# Reshaping an antibody against a Marchantia SKP1 protein

A lysine juts from a helix of the target, with charged neighbors on one side and a hydrophobic patch on the other. The target is the SKP1 component POZ domain-containing protein of Marchantia polymorpha, and the binder is an antibody Fv. All structures and binding effects here are computed rather than measured, and may be mistaken.

Target sequence: MDTEYTLKSGDGKMFEVGMEVVSHCQLLQFVIEDTCSSLIPTPMVNGETLRDFIKLAKAMDSHPEICKEYLLNVDLPILVQLIAAADYLICTKFLELAVKVANDRVSEESCLDMLNKHLSPSRSGHYANILVEMRSMKV

Starting design: VH: QVQLQQSGPELVRPGASVKMSCKASGYNLTALDMHWVKQRPGQALEWIGMIDPYNGKATLNQKFRGKATLNVDKSSNTAYMQLSSLTSEDSAVYYCARDLIPIDYWGQGTTLTVSS VL: DIQMTQSPASLSASVGETVTITCRASENVDRYLTWYQQKQGKSPQLLVYNAYRLAEGVPSRFSGSGSGTQFSLKINSLQPEDFGGYFCQHDYYKGWTFGGGTKLEVK

Computed backbone of the complex, before any changes:
Amino acid sequence: MDTEYTLKSGDGKMFEVGMEVVSHCQLLQFVIEDTCSSLIPTPMVNGETLRDFIKLAKAMDSHPEICKEYLLNVDLPILVQLIAAADYLICTKFLELAVKVANDRVSEESCLDMLNKHLSPSRSGHYANILVEMRSMKV
Amino acid sequence: QVQLQQSGPELVRPGASVKMSCKASGYNLTALDMHWVKQRPGQALEWIGMIDPYNGKATLNQKFRGKATLNVDKSSNTAYMQLSSLTSEDSAVYYCARDLIPIDYWGQGTTLTVSS
Amino acid sequence: DIQMTQSPASLSASVGETVTITCRASENVDRYLTWYQQKQGKSPQLLVYNAYRLAEGVPSRFSGSGSGTQFSLKINSLQPEDFGGYFCQHDYYKGWTFGGGTKLEVK
Repeated sequence: MDTEYTLKSGDGKMFEVGMEVVSHCQLLQFVIEDTCSSLIPTPMVNGETLRDFIKLAKAMDSHPEICKEYLLNVDLPILVQLIAAADYLICTKFLELAVKVANDRVSEESCLDMLNKHLSPSRSGHYANILVEMRSMKV
Repeated sequence: QVQLQQSGPELVRPGASVKMSCKASGYNLTALDMHWVKQRPGQALEWIGMIDPYNGKATLNQKFRGKATLNVDKSSNTAYMQLSSLTSEDSAVYYCARDLIPIDYWGQGTTLTVSS
Repeated sequence: DIQMTQSPASLSASVGETVTITCRASENVDRYLTWYQQKQGKSPQLLVYNAYRLAEGVPSRFSGSGSGTQFSLKINSLQPEDFGGYFCQHDYYKGWTFGGGTKLEVK
């Protein structure tokens, strides 16, 4: 049976999603298993960010190039909010794509500054290390 | 290249039902939401609803609940819309359109004429 | 449902003029406002998304602006191919709604 879930944003907006979104997000899967609830609060993600996240997650497996193009063209604060949302929801595939796009758009130092402003210190340090490793592998 | 090929014109009597098709090529239908839109001659576009082809879940405009039914056939890469209990108010061009953040491609339209 | 009010309903202009079409949402839609062009007898085509982003292949004489509830589409230096219909649409949440449309006709 196809099951529908409702994500509630931090500002109270409601979004209907199915497994095509939930499958990307370990936090959502964990909450569903623990609570058996079809309503899942996401208080750390506002409605604007959740709307973009849902659409990108739906397209990410089949059209990663379109997701990359969208992320290249959004304002940087919006991209950072999407990175923070992917980190919060534990959406590894989305997060890796978004961090790679951030690295392509700005210098490594500017990317680290944005991550430090908007993510926890342990999470931004983790992504900073990934960016450094990606640069060394290009040699 | 992406194409949305819609079925041909329909001429039907009041009270009948009609089923229209929208065949996708150049991409996998199950990846993206499919929307259906009505346009009466000389009038604005009206959103009928959308279907998430991954799970087959349809979301309809309240005005079209009981009127429209949306389905997909994953094996033929084709979306379908059925309209029931037809009246002259249902005479319009109907479009399918894919949502690739945002809607980036529309089918050519299917003309429905309901006359006695 | 979020209602979209588009104005003007029709507009006459000459080649080379600059025109502006507006769209108002009954509720905040943030930046999720899309503009389409529809030539007579044809399907709609994407012009602008996210209020201000031009779709691929759209000439730079088109520009979109606004956020929240008030949006505009501006066409600088009209060309013969720009005459036709224009629609706004939101895709934020609560389903989709379209504006009533604007017919842009040659004077």

Numbering runs sequentially along each chain, and binder residues are marked heavy or light. The lysine is target K55, which initially forms salt bridges with heavy D99 and light D91.

## Heavy D33E/N55M/D99S

Does this mutant hold onto the target as well as the starting design?

Yes, about as well, by prediction. Heavy S99 gives up the salt bridge to target K55, but the longer heavy E33 reaches both K55 and K58, which may compensate. Heavy M55 trades a hydrogen bond to target E20 for contact with D2. The starting design remains the current lead.

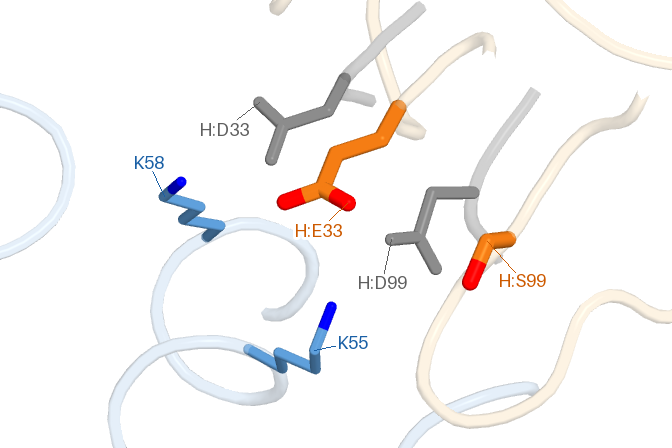
Heavy D33E/D99S beside target K55 and K58, with old side chains gray, new ones orange and target residues blue. In every panel, a dashed line is a polar contact in that particular model; the text goes by what most predictions agree on, which may be fewer bonds.

## Heavy G56N/K57T and light D91Y

Where does this mutant land relative to the current lead?

Far below it in predicted binding, with no reliable placement on the target. Heavy G56 has no lasting contact to lose, but heavy K57 pairs with target E4, and light D91 with target R51 and K55. Removing these complementary charges is a plausible cause.

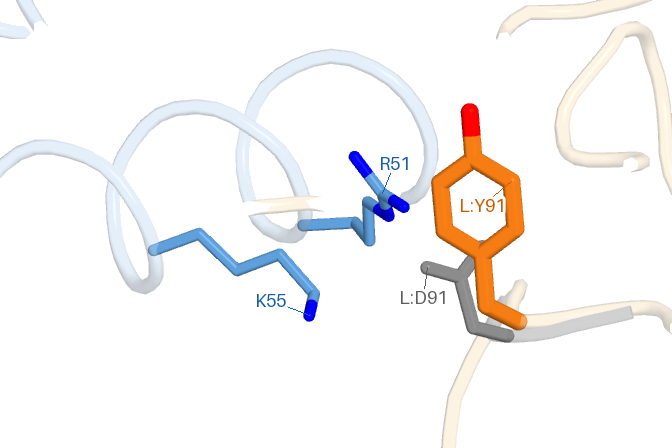
Light D91Y, laid onto the earlier design's pose, with target R51 and K55.

## Heavy L32F/L100F

Could you tell me whether these replacements improve affinity?

Yes, predicted affinity improves. Heavy L32 only grazes target A59, whereas F32 rests against A59, H63 and I66. Heavy F100 keeps the leucine's contact with target I66 and exchanges H63 for K55 and L56. The broad rings probably cover this largely nonpolar patch more fully. Both are carried forward.

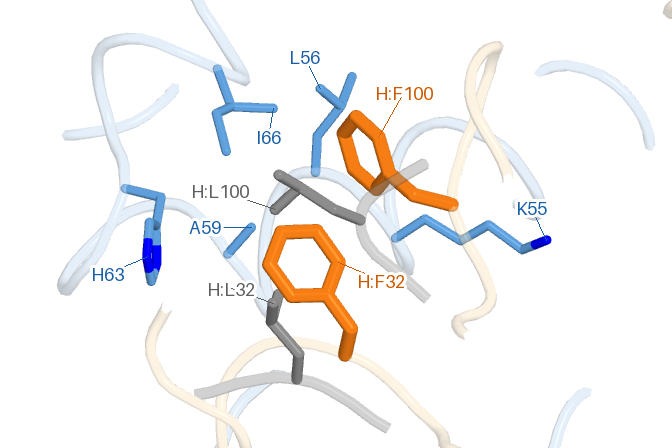
Heavy L32F/L100F among target K55, L56, A59, H63 and I66.

## Heavy N28L/Y54R and light R53T/Y92T

Does the binder hold on as well with these replacements?

No, it is predicted to hold less well. Light Y92 lies across target K13, G47, E48 and R51, and the small threonine keeps none of that. Light T53 loses the salt bridge to target D75. Heavy L28 still touches target H63 but lacks the backbone hydrogen bond, while heavy R54 leans on target E20 as the tyrosine does. The light chain losses look the likelier cause.

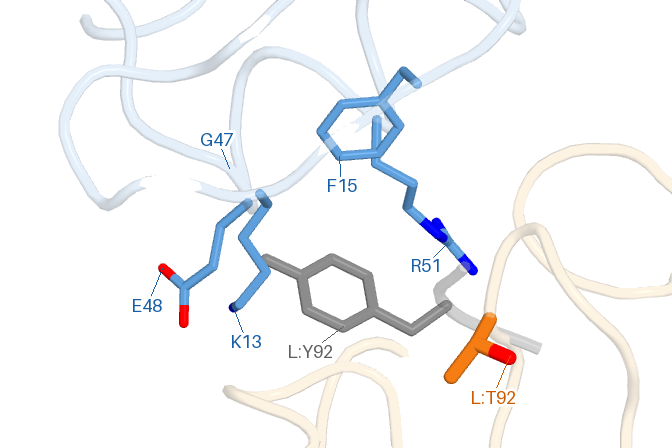
Light Y92T with target K13, F15, G47, E48 and R51.

## Heavy Y27Q/D99Y/P102V and light Y32W

Where does this combination stand against the current lead?

Far below it, the prediction says, and no dependable bound structure emerges. In the current lead, heavy Y27 touches target H63, heavy D99 pairs with target K55, and heavy P102 has no steady partner. Light Y32 fits against target E48, R51 and D52. Larger rings at heavy 99 and light 32 may crowd this charged helix.

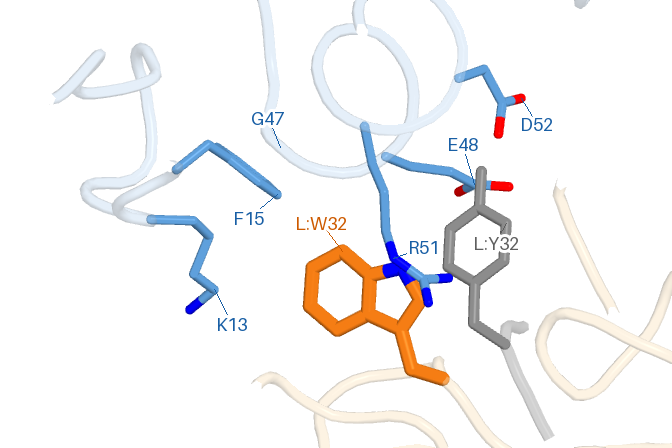
Light Y32W with target K13, F15, G47, E48, R51 and D52.

## Heavy D99E and light Y32M/Y52H

Would you say this mutant gains affinity?

Yes, computed affinity rises. Heavy E99 keeps the salt bridge to target K55 with a longer reach. Flexible light M32 stays against target E48 and R51, although the tyrosine's hydrogen bonds disappear. Light H52 hydrogen bonds to target D75, which the tyrosine merely brushes. The credit cannot be divided, and all three replacements join the current lead.

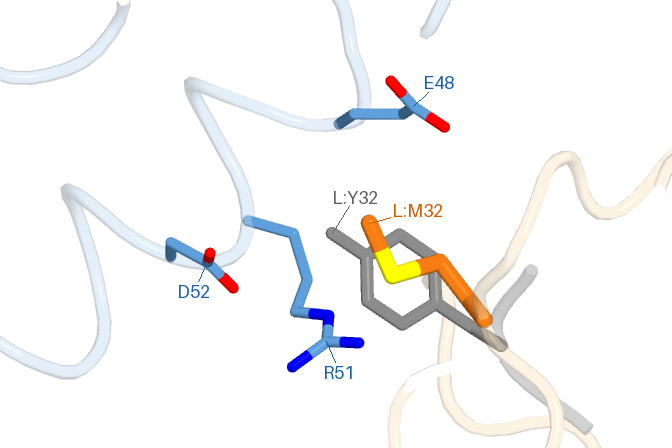
Light Y32M beside target E48, R51 and D52.

## Heavy N28T/N55S

Is this mutant's hold as good as before?

Yes, it is expected to be about equal. Heavy 28 bonds to target H63 through its backbone, which threonine does as asparagine does. Heavy 55 only skims target D2 with either side chain. The current lead stays.

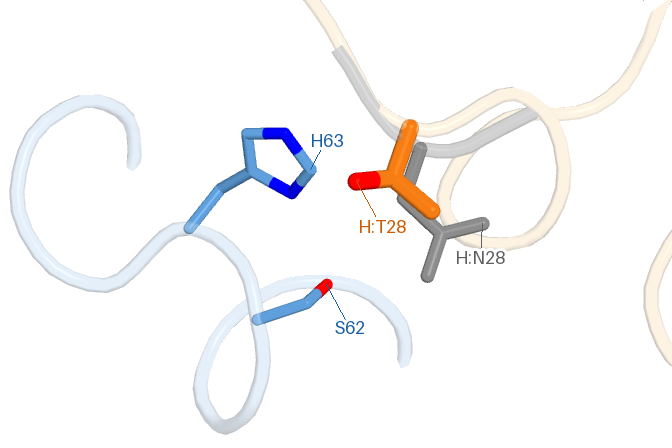
Heavy N28T near target S62 and H63.

## Heavy R98W and light Y92R

Where does this pair land beside the current lead?

On par in predicted binding, so it is not kept. Heavy W98 loses a marginal contact with target I66. Light Y92, here resting on target K13 and F15, becomes an arginine that hardly reaches the target. New contacts elsewhere, including heavy P102 against target Y70, may offset the losses.

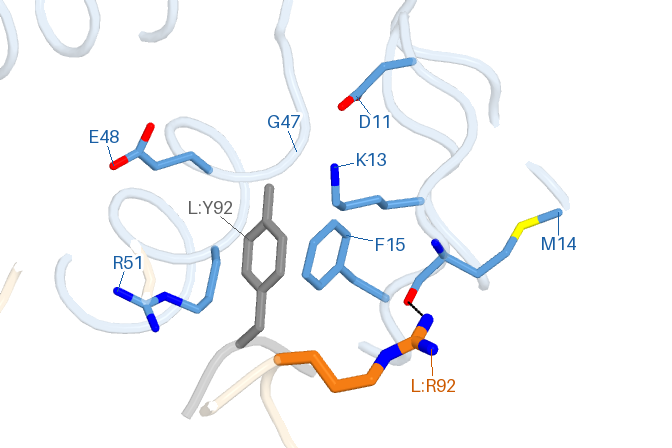
Light Y92R with target residues including K13, F15, E48 and R51.

## Heavy Y27D/F32W

May I ask whether these replacements raise affinity?

No, predicted affinity drops sharply. The local contacts do not explain it: heavy D27 still touches target H63, and heavy W32 keeps target A59 and H63 while adding I66 and a hydrogen bond to the K55 backbone. However, heavy F100 loses target C67 and Y70. The bigger ring may displace its neighbor, or the new charge may suit this patch poorly.

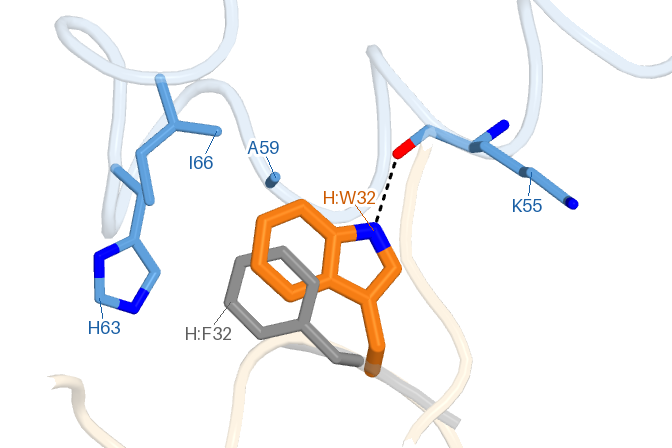
Heavy F32W among target K55, A59, H63 and I66.

## Heavy D33Y and light H52D

Does this mutant grip as well as the current lead?

Yes, about as well in the prediction, and it is not carried forward. Heavy Y33 trades salt bridges to target K55 and K58 for packing against K58. Light D52 loses the hydrogen bond to target D75, a fellow acid. The contacts leave it unclear why these losses cost so little.

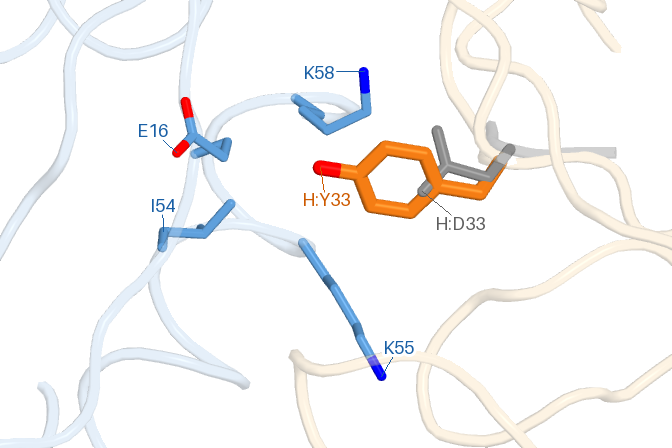
Heavy D33Y with target E16, I54, K55 and K58.

## Heavy F32T/I101N and light R31Y

Where does this mutant sit relative to the current lead?

Far below it in modelled binding, without a trustworthy position on the target. It removes the heavy F32 ring from target A59 and H63, and puts a polar amide where heavy I101 meets target D52, K55 and Y70. Light R31, whose backbone bonds to target E48, also loses its charge. Lost hydrophobic packing is a reasonable suspect, though no replacement is tested alone.

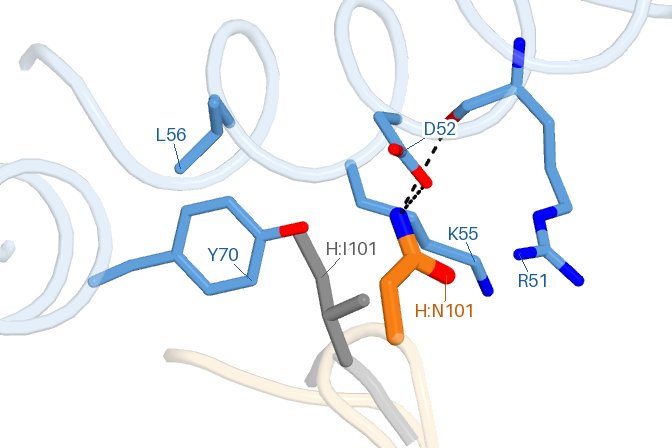
Heavy I101N with target R51, D52, K55, L56 and Y70.

## Heavy N28T and light R53I/D91S/W96Y

Could you say whether this set improves affinity?

Yes, predicted affinity improves, and all four replacements are kept. Heavy T28 adds contact with target S62, though the same replacement brings no gain alongside heavy N55S. Light I53 abandons a salt bridge to target D75 and rests on N73. Light S91 swaps its salt bridge to target R51 for a backbone hydrogen bond, and light 96 still only grazes target K55. Meanwhile light R31 gains a salt bridge to target D52, so the benefit may come from the light loops resettling.

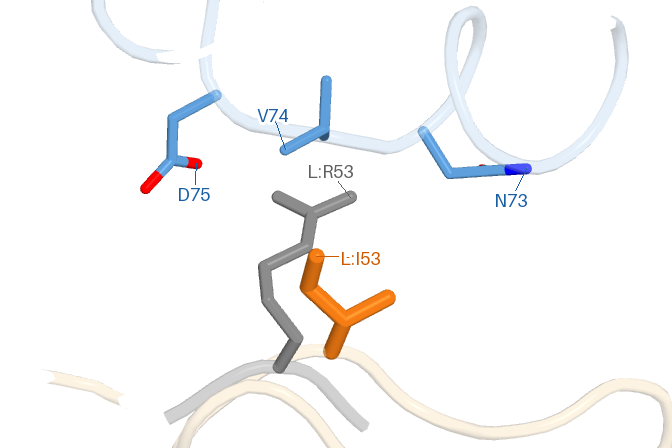
Light R53I beside target N73, V74 and D75.

## Heavy N55S and light D30S/A51I

Does the binder still hold on as well?

Yes, its computed hold is much the same, and the current lead stands. Light S30 turns a like-charge encounter with target E48 into a hydrogen bond, but light R31 and Y92 lose some packing, perhaps cancelling the benefit. Heavy S55 loosens contact with target D2, and light 51 has no steady partner either way.

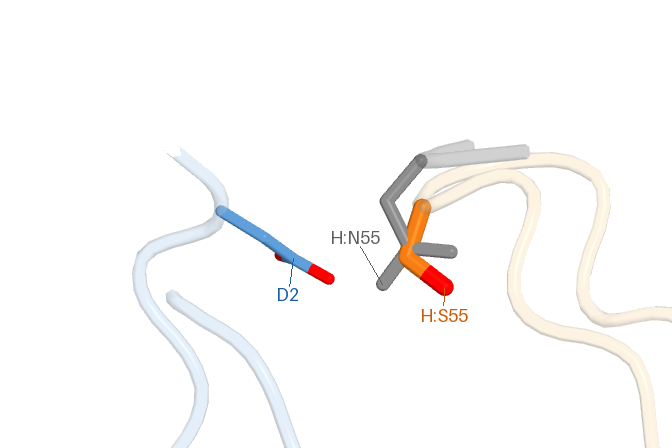
Heavy N55S near target D2.

## Heavy T28I/F100L/I101V and light Y93E

Where does this mutant land against the current lead?

Below it, by prediction. Heavy F100 spans target L56, A59, I66, C67 and Y70, while leucine keeps only L56. Heavy V101 retains target Y70 and gains a backbone bond to R51, but lets go of K55 and L56. Heavy I28 shifts its packing from target S62 to H63, and light E93 loses target M14. Thinner cover of the hydrophobic patch probably contributes.

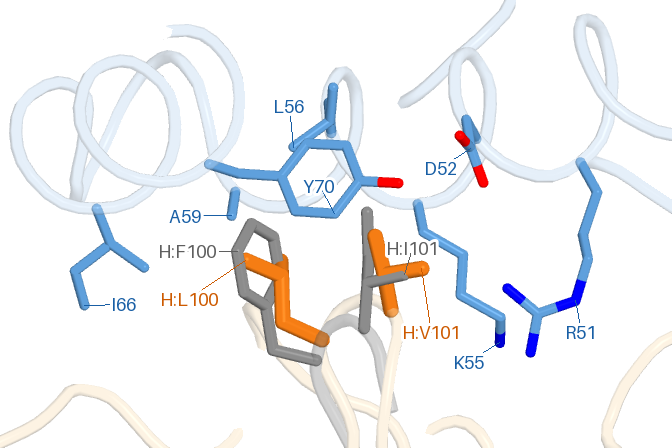
Heavy F100L/I101V with target R51, D52, K55, L56, A59, I66 and Y70.

## Which design comes out on top?

The best design carries heavy N28T/L32F/D99E/L100F and light Y32M/Y52H/R53I/D91S/W96Y. Its predicted binding is far better than the starting design's, and its interface is modelled with confidence.

Final design: VH: QVQLQQSGPELVRPGASVKMSCKASGYTLTAFDMHWVKQRPGQALEWIGMIDPYNGKATLNQKFRGKATLNVDKSSNTAYMQLSSLTSEDSAVYYCAREFIPIDYWGQGTTLTVSS VL: DIQMTQSPASLSASVGETVTITCRASENVDRMLTWYQQKQGKSPQLLVYNAHILAEGVPSRFSGSGSGTQFSLKINSLQPEDFGGYFCQHSYYKGYTFGGGTKLEVK

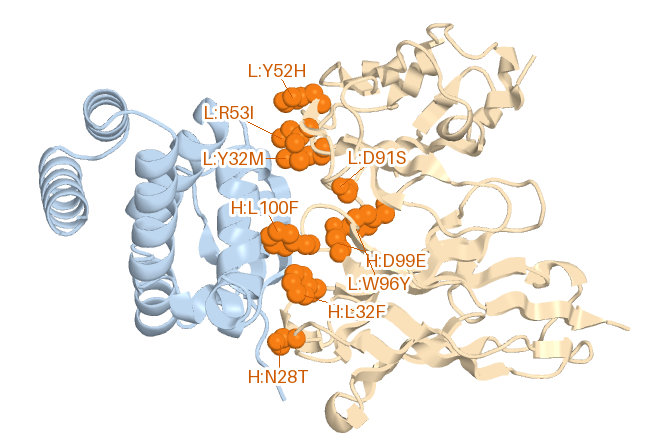
The whole final complex, with the target pale blue, the binder pale orange and side chains that differ from the start as orange spheres.

## What does this target want from a binder?

The predictions favor hydrophobic cover from target L56 to Y70, supplied by phenylalanines at heavy 32 and 100 and isoleucine at heavy 101. Beside that patch, the best design meets target K55 and K58 with acids at heavy 33, 52 and 99, although mutants lacking the acid at either heavy 33 or 99 can stay level.

Around target E48, R51 and D52, the favored arrangement has arginine at light 31, flexible methionine at light 32 and small serine at light 91. Tyrosines at light 92 and 93 extend the interface to target K13, with arginine also tolerated at light 92. Heavy 55 accepts varied side chains, and a salt bridge to target D75 appears dispensable.

The predictions discourage shrinking the hydrophobic core or making it polar, combining an acid at heavy 27 with tryptophan at heavy 32, and placing bulkier rings at heavy 99, light 32 or light 91. Each of these cautions is inferred from replacements made in groups.